Replacements at the interface between a nanobody and the adapter protein ClpS

The surface considered here is a compact patch where an exposed loop runs into a helix and a second helix lies alongside. The loop is rich in acidic and polar residues, while the helices offer mostly nonpolar side chains, so a binder meets charge at one edge and grease at the other. The target is ClpS, a bacterial adapter that delivers certain substrates to the Clp protease; the binder is a nanobody. Nothing described here has been made or tested in a laboratory: the structures and the effects on binding are all computed.

Target sequence, ClpS: MKPIIQATNENDDSDEDGSQGGLGTITRDKQELKEPKMYKVLLLNDDYTTMDFVVAVLESIFQKSPSDATRIMLEVHQKGSGLCGVYPKEIAEAKVTAVEFRAQEEDFPLKCIMEEV
Starting nanobody sequence: QVQLVESGGGLVQAGDSLTLSCAASGRITSNFEMGWFRQHPGKEREFVASISLRYGATYYADSVKGRFTISRDDVKNMVYLQMNSLKPEDTAVYYCAAGRGLLRARGEELYKYWGQGTQVTVSS

Predicted starting complex, target first:
Amino acid sequence: MKPIIQATNENDDSDEDGSQGGLGTITRDKQELKEPKMYKVLLLNDDYTTMDFVVAVLESIFQKSPSDATRIMLEVHQKGSGLCGVYPKEIAEAKVTAVEFRAQEEDFPLKCIMEEV
Amino acid sequence: QVQLVESGGGLVQAGDSLTLSCAASGRITSNFEMGWFRQHPGKEREFVASISLRYGATYYADSVKGRFTISRDDVKNMVYLQMNSLKPEDTAVYYCAAGRGLLRARGEELYKYWGQGTQVTVSS
């Protein structure tokens, strides 16, 4: 039964397609369908951190090209803050923590914050 | 280890232009910020303008934006301050300074090297 091969799953399709435990399937599918909350990660200006360090952080932690890292550093320098990227919460938190750790290693007061989009 | 010598000061009329020069010698590296400060009689030195040697970023005090331009010549190790539309309140001793290329190096305490200063007098 060649075309019926696709129909062999009809009674199992209800099990596969989530008629079983629809609440459970709905809960999982709702979480999988929802976009995660996104966070902006920003570097803030200060009087003591070097421009070179900020460029290095943007390249290493935020994976920016040299030209993009320079552009963002100049934005921090000129406007008081610069957008480093937009990430889901857990990734944004990891980026903030990595910046804080690197800044502490060099005794720089560089601040990194995250804000919900 | 870094020596800075200003030149180009003098007496001018209000509305005139003047260019200050700063010759830098010694161990100047691209990670320096160079700038101009000025000191009015009886007041503390105040920031005027700065330029990053590596990145070319420029900054200006609000009182001089649109009138003054800082620039550099890396071959000659020169930094210039073009001052246009001069006002009597621009009268001051102008100092060239150099320090680390910091995100926001506007305080005089952040600059390690200083010139001797050049007088600019703007008469009305």

Residues are numbered sequentially along each chain as shown. In the starting model, CDR3 of the nanobody does much of the work. Its L103 sits among the target's N45, T49, V54, M73, V76 and H77, and its backbone bonds to T49 and H77. Beside it, L102 lies against Y48 and T50, R104 rests on N45 and D47, and L110 touches Y48. The backbones of G101 and R104 pair with those of the target's M51 and D46. From CDR2, R54 forms a salt bridge with D52, S52 touches M51, and Y55 covers M51, V55, T70 and M73 while hydrogen bonding to D52. Each step below alters the working design, which changes only when a step ranks better.

Step 1. The replacements are G101L and R104N, both in CDR3. The result is expected to be a far weaker binder, and the working design stays as it was. Before the change, the backbones of G101 and R104 pair with the target's M51 and D46, and the R104 side chain lies on N45 and D47. Afterwards the model finds no placement of the binder that can be trusted, so no new contacts can be read. Leucine adds bulk where glycine has no side chain, which may disturb the close backbone pairing, but the two replacements are not separated.

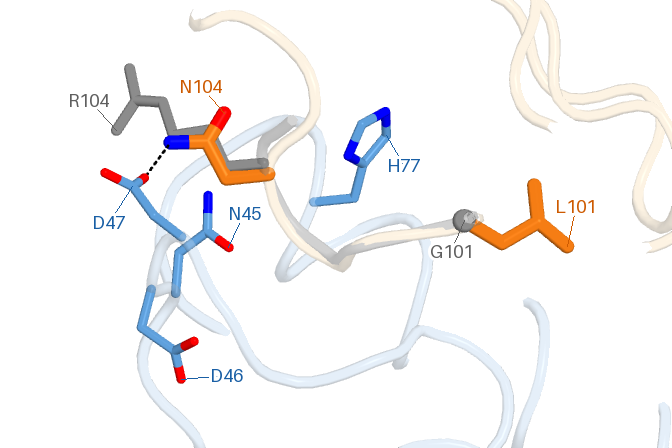
Close-up of R104N and G101L near the target's N45, D46, D47 and H77, with the old side chains gray, the new ones orange and the target's residues blue. Here and below, any dashes link polar atoms that lie close in one sampled model; the text goes by what most predictions agree on, which may be fewer bonds.

Step 2. Y59N in CDR2 is combined with G101K in CDR3. This pair, too, ranks far worse, and neither replacement is kept. Y59 only grazes the target's H77, whereas G101 holds its backbone bond to M51. The altered binder again has no reliable modelled position. Lysine, like leucine before it, puts a side chain where there was none, so crowding at 101 is a plausible cause, though Y59N may contribute.

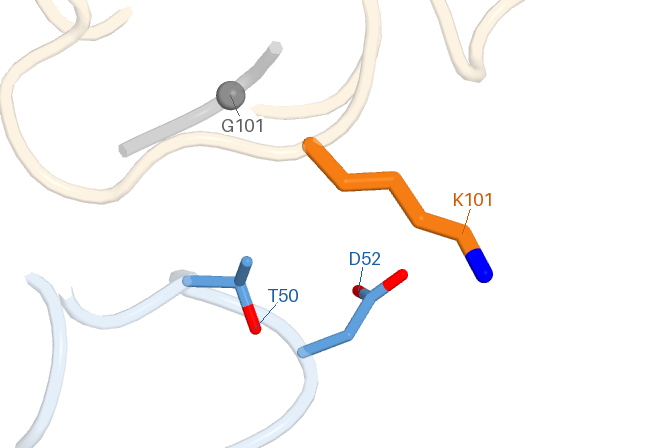
Close-up of G101K near the target's T50 and D52.

Step 3. Here Y55L in CDR2 accompanies L102R in CDR3. The double variant is a far poorer predicted binder, and the working design is unchanged. Y55 had covered the target's M51, V55, T70 and M73 and hydrogen bonded to D52; L102 had rested on Y48 and T50. No dependable pose emerges to show what replaces these contacts. Leucine's nonpolar side chain cannot make the hydrogen bond to D52, which may account for part of the loss; the share due to L102R is unknown.

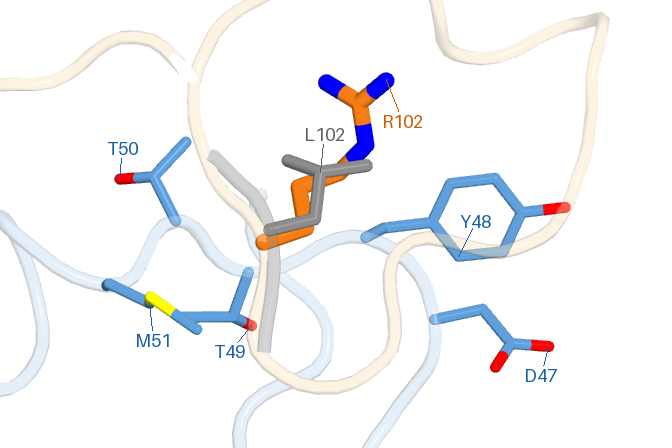
Close-up of L102R near the target's D47, Y48, T49, T50 and M51.

Step 4. M34I in CDR1 is paired with R104I in CDR3. The new version ranks better, and both replacements enter the working design. Residue 34 has no lasting contact with the target before or after. At 104, isoleucine keeps the contacts with N45 and D47 and the backbone bond to D46, and now also lies against the D46 side chain. That small broadening hardly explains the gain, since charge alone would favor arginine beside these acidic residues.

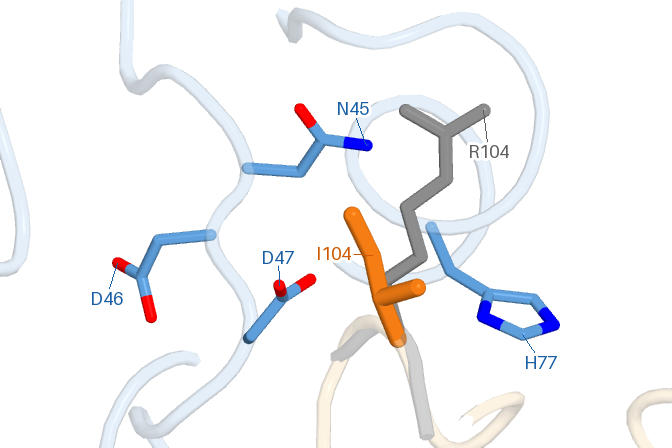
Close-up of R104I near the target's N45, D46, D47 and H77.

Step 5. The replacements are N31R in CDR1 and L102I in CDR3. Together they are expected to give a weaker binder, so L102 and N31 remain. Residue 31 lightly brushes the target's D52 in either form. Isoleucine at 102 touches D47 and T49 as well as the Y48 and T50 that leucine already met. The contacts therefore do not explain the decline, and the two replacements cannot be told apart.

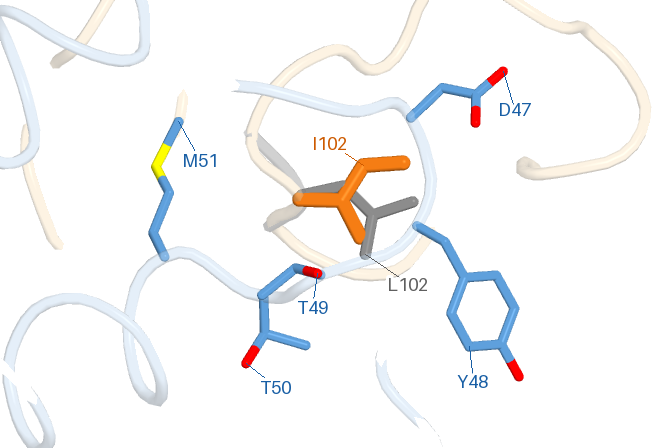
Close-up of L102I near the target's D47, Y48, T49, T50 and M51.

Step 6. A single replacement, L102Y, is made in CDR3. It is a better predicted binder and becomes the working design. Leucine had covered the target's Y48 and T50; tyrosine covers these and T49, while A57 in CDR2 comes to rest on M51. An aromatic ring is well suited to lie against another aromatic residue such as Y48, a likely reason for the gain. Because nothing else is altered, the improvement belongs to this replacement.

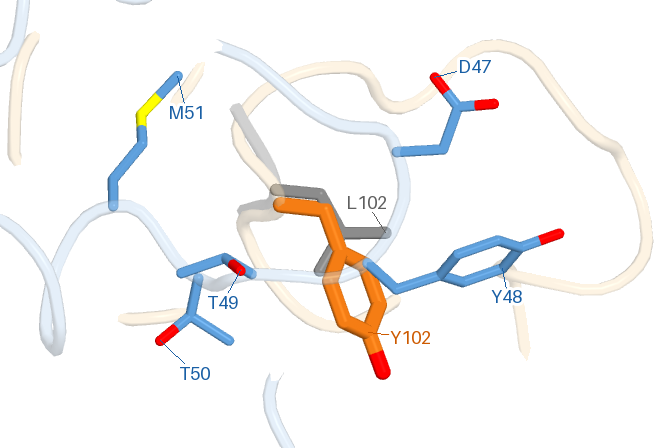
Close-up of L102Y near the target's D47, Y48, T49, T50 and M51.

Step 7. Y102L, which restores the earlier leucine, is joined by E109V, also in CDR3. The pair ranks far worse, and the working design keeps Y102 and E109. Leucine loses the contact with the target's T49, and valine loses the slight touch that E109 had on Y48. In CDR2, A57 leaves M51 and the T58 backbone bond to H77 disappears, although the I104 backbone now pairs with D46. Since Y102L merely undoes the previous step, the size of the drop suggests that E109V also does harm.

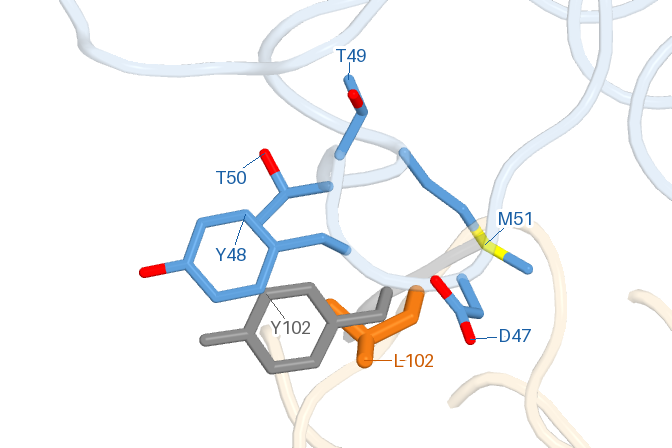
Close-up of Y102L near the target's D47, Y48, T49, T50 and M51.

Step 8. E33A in CDR1 and L110M in CDR3 are introduced together. The outcome is a better predicted binder, and both are carried forward. E33 had only skimmed the target's M51, and A33 does not reach it. M110 touches D47 as well as Y48, L103 gains contact with D46, and E109 now hydrogen bonds to Y48. Removing a charge beside nonpolar M51 may help, but the wider reach of methionine may equally be responsible.

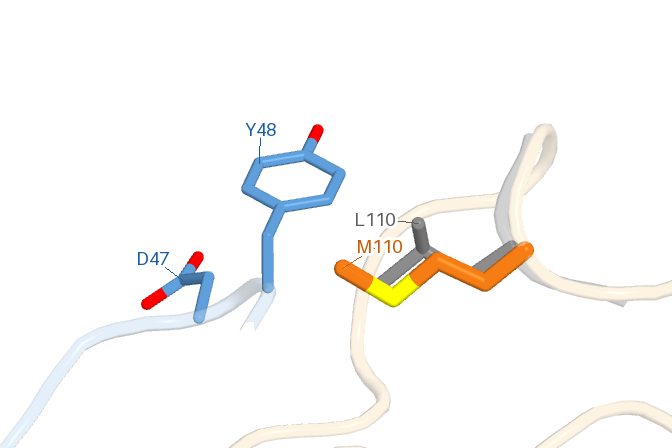
Close-up of L110M near the target's D47 and Y48.

Step 9. Y102F and I104R are both in CDR3. Predicted binding is about the same as before, so neither is adopted. Phenylalanine covers the target's Y48, T49 and T50, where tyrosine in this model met Y48 and T50. Arginine at 104 touches the same N45 and D47 as isoleucine, and Y59 loses its contact with H77. Both rings at 102 are aromatic, which fits the lack of change, though opposite effects at the two positions could also cancel.

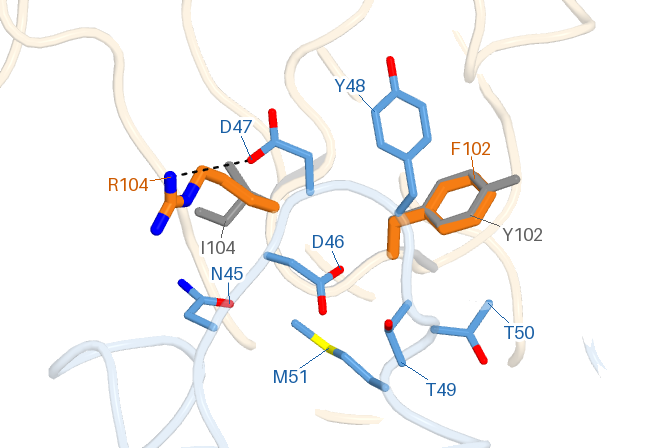
Close-up of Y102F and I104R near the target's N45, D46, D47, Y48, T49, T50 and M51.

Step 10. G107I is combined with M110L, which brings back the original leucine at 110. This version ranks better, and both replacements join the working design. G107 had no steady contact; I107 lies on the target's D47 and Y48. L110 keeps Y48 but gives up D47, L103 loses contact with D46 and H77, and the hydrogen bond from E109 to Y48 is gone. The new nonpolar side chain against Y48 plausibly outweighs these losses.

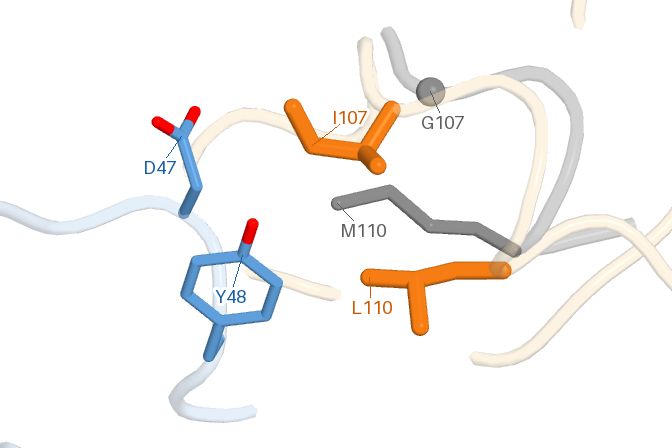
Close-up of M110L and G107I near the target's D47 and Y48.

Step 11. A57Y in CDR2 is tried with L103F in CDR3. The binder is expected to be far weaker, and the working design stands. The whole pose shifts. Y57 touches the target's L74 and H77 rather than M51 and H77, while F103 retains M51, V54 and M73 but loses both backbone bonds, to T49 and H77. T58 also loses its bond to H77, Y59 its contact there, and I104 its contact with N45. Both new side chains are larger than the old, so either may force the shift.

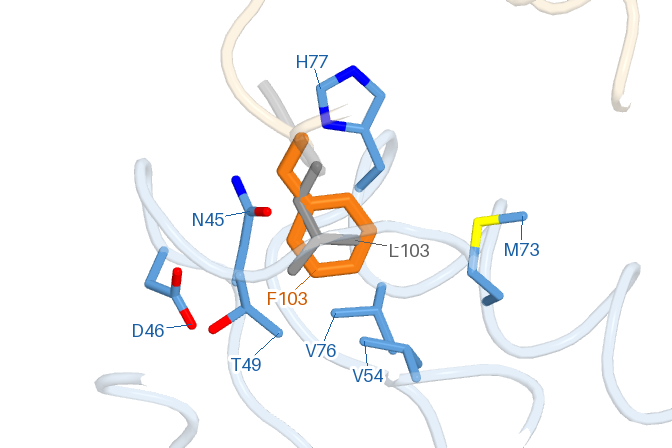
Close-up of L103F near the target's N45, D46, T49, V54, M73, V76 and H77.

Step 12. The CDR3 replacements are I104R and R106A. They yield a poorer predicted binder, and I104 and R106 are retained. I104 had rested on the target's N45, D46 and D47; R104 touches only D47, with which it forms a salt bridge. R106 had made its own salt bridge to D47, and A106 reaches nothing. Alanine has no charge to offer D47, a likely cost, since I104R came without a net loss in step 9, albeit alongside Y102F.

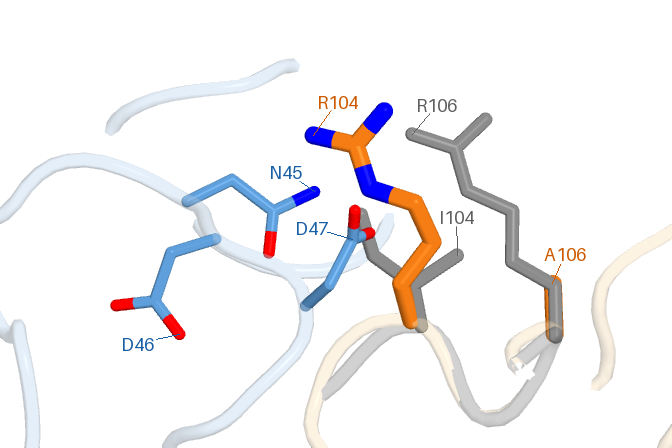
Close-up of I104R and R106A near the target's N45, D46 and D47.

Step 13. L103F appears again, now with L110A. This combination ranks far worse, and both leucines stay. Here F103 preserves the backbone bonds to the target's T49 and H77 and still meets N45, V54, M73 and V76, gaining D46 and H77 but losing side-chain contact with T49 and M51. A110 no longer touches Y48. Phenylalanine may be too large for the space leucine fills, while alanine is too short to replace L110; the contacts cannot apportion the loss.

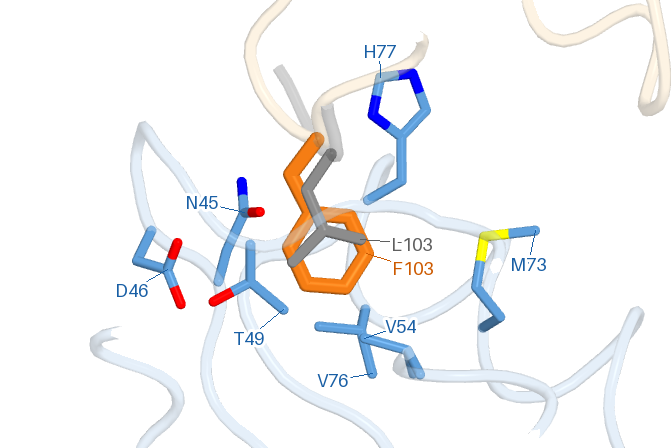
Close-up of L103F near the target's N45, D46, T49, V54, M73, V76 and H77.

Step 14. T58S in CDR2 accompanies L103H in CDR3. A far weaker binder is predicted, leaving the working design as it was. S58 keeps the backbone bond to the target's H77. H103 holds its backbone bonds to T49 and H77, gains a hydrogen bond to N45, and still meets M51, V54, M73 and V76, so the contacts alone do not reveal the problem. Histidine is more polar than leucine, which may suit these nonpolar neighbors poorly.

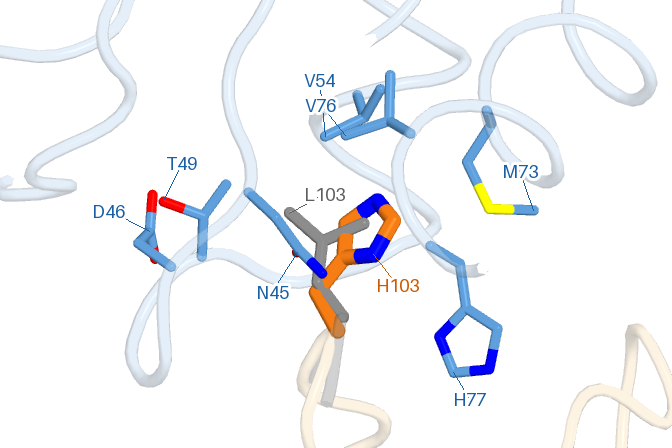
Close-up of L103H near the target's N45, D46, T49, V54, M73, V76 and H77.

Step 15. Y102F returns, this time with L103R. The pair is a far poorer predicted binder, and neither replacement is kept. F102 touches the target's Y48 and T50 but not T49. R103 gains a salt bridge with D46 and hydrogen bonds to N45 and the backbone of L44, and keeps its own backbone bonds, yet it gives up M73 and V76; I104 also leaves D46. The new polar contacts apparently do not repay the lost nonpolar ones.

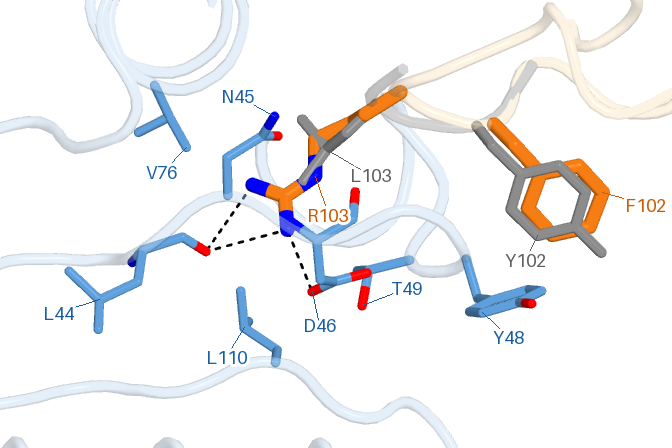
Close-up of L103R and Y102F near the target's L44, N45, D46, Y48, T49 and V76, with the binder's L110 also drawn.

The best design is therefore the one reached in step 10. It differs from the start by E33A, M34I, L102Y, R104I and G107I, and is expected to be a far stronger binder than the starting nanobody, with a confidently modelled interface.

Final nanobody sequence: QVQLVESGGGLVQAGDSLTLSCAASGRITSNFAIGWFRQHPGKEREFVASISLRYGATYYADSVKGRFTISRDDVKNMVYLQMNSLKPEDTAVYYCAAGRGYLIARIEELYKYWGQGTQVTVSS

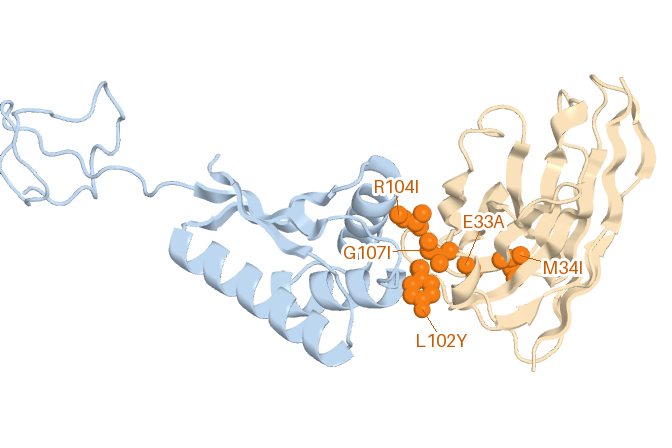
The whole final complex, with the target pale blue, the binder pale orange and the side chains that differ from the start shown as orange spheres.

For this patch of ClpS, the predictions favor a nonpolar center with charge at its edges. Position 103 is the anchor: leucine fits among V54, M73 and V76, and phenylalanine, histidine and arginine all accompany large predicted losses, though never tested alone. Position 102 favors an aromatic side chain against Y48; tyrosine improves on leucine by itself, and phenylalanine may serve as well. Position 101 seems to need glycine beside M51, since both larger side chains tried there coincide with failure.

Around this center, isoleucine at 107 and leucine or methionine at 110 add nonpolar cover over Y48, while alanine at 110 is best avoided. Position 104 tolerates isoleucine and perhaps arginine, but the contacts do not settle the choice. Arginine at 106 is worth keeping opposite D47, as is R54 opposite D52, although R54 was never varied. In CDR2, Y55 joins nonpolar contact to a hydrogen bond with D52, and a small residue at 57 appears safer than a bulky one. Glutamate at 109 also seems better left in place. The broad lesson is that added polar contacts, even a salt bridge, are not predicted to compensate when the nonpolar center is disturbed.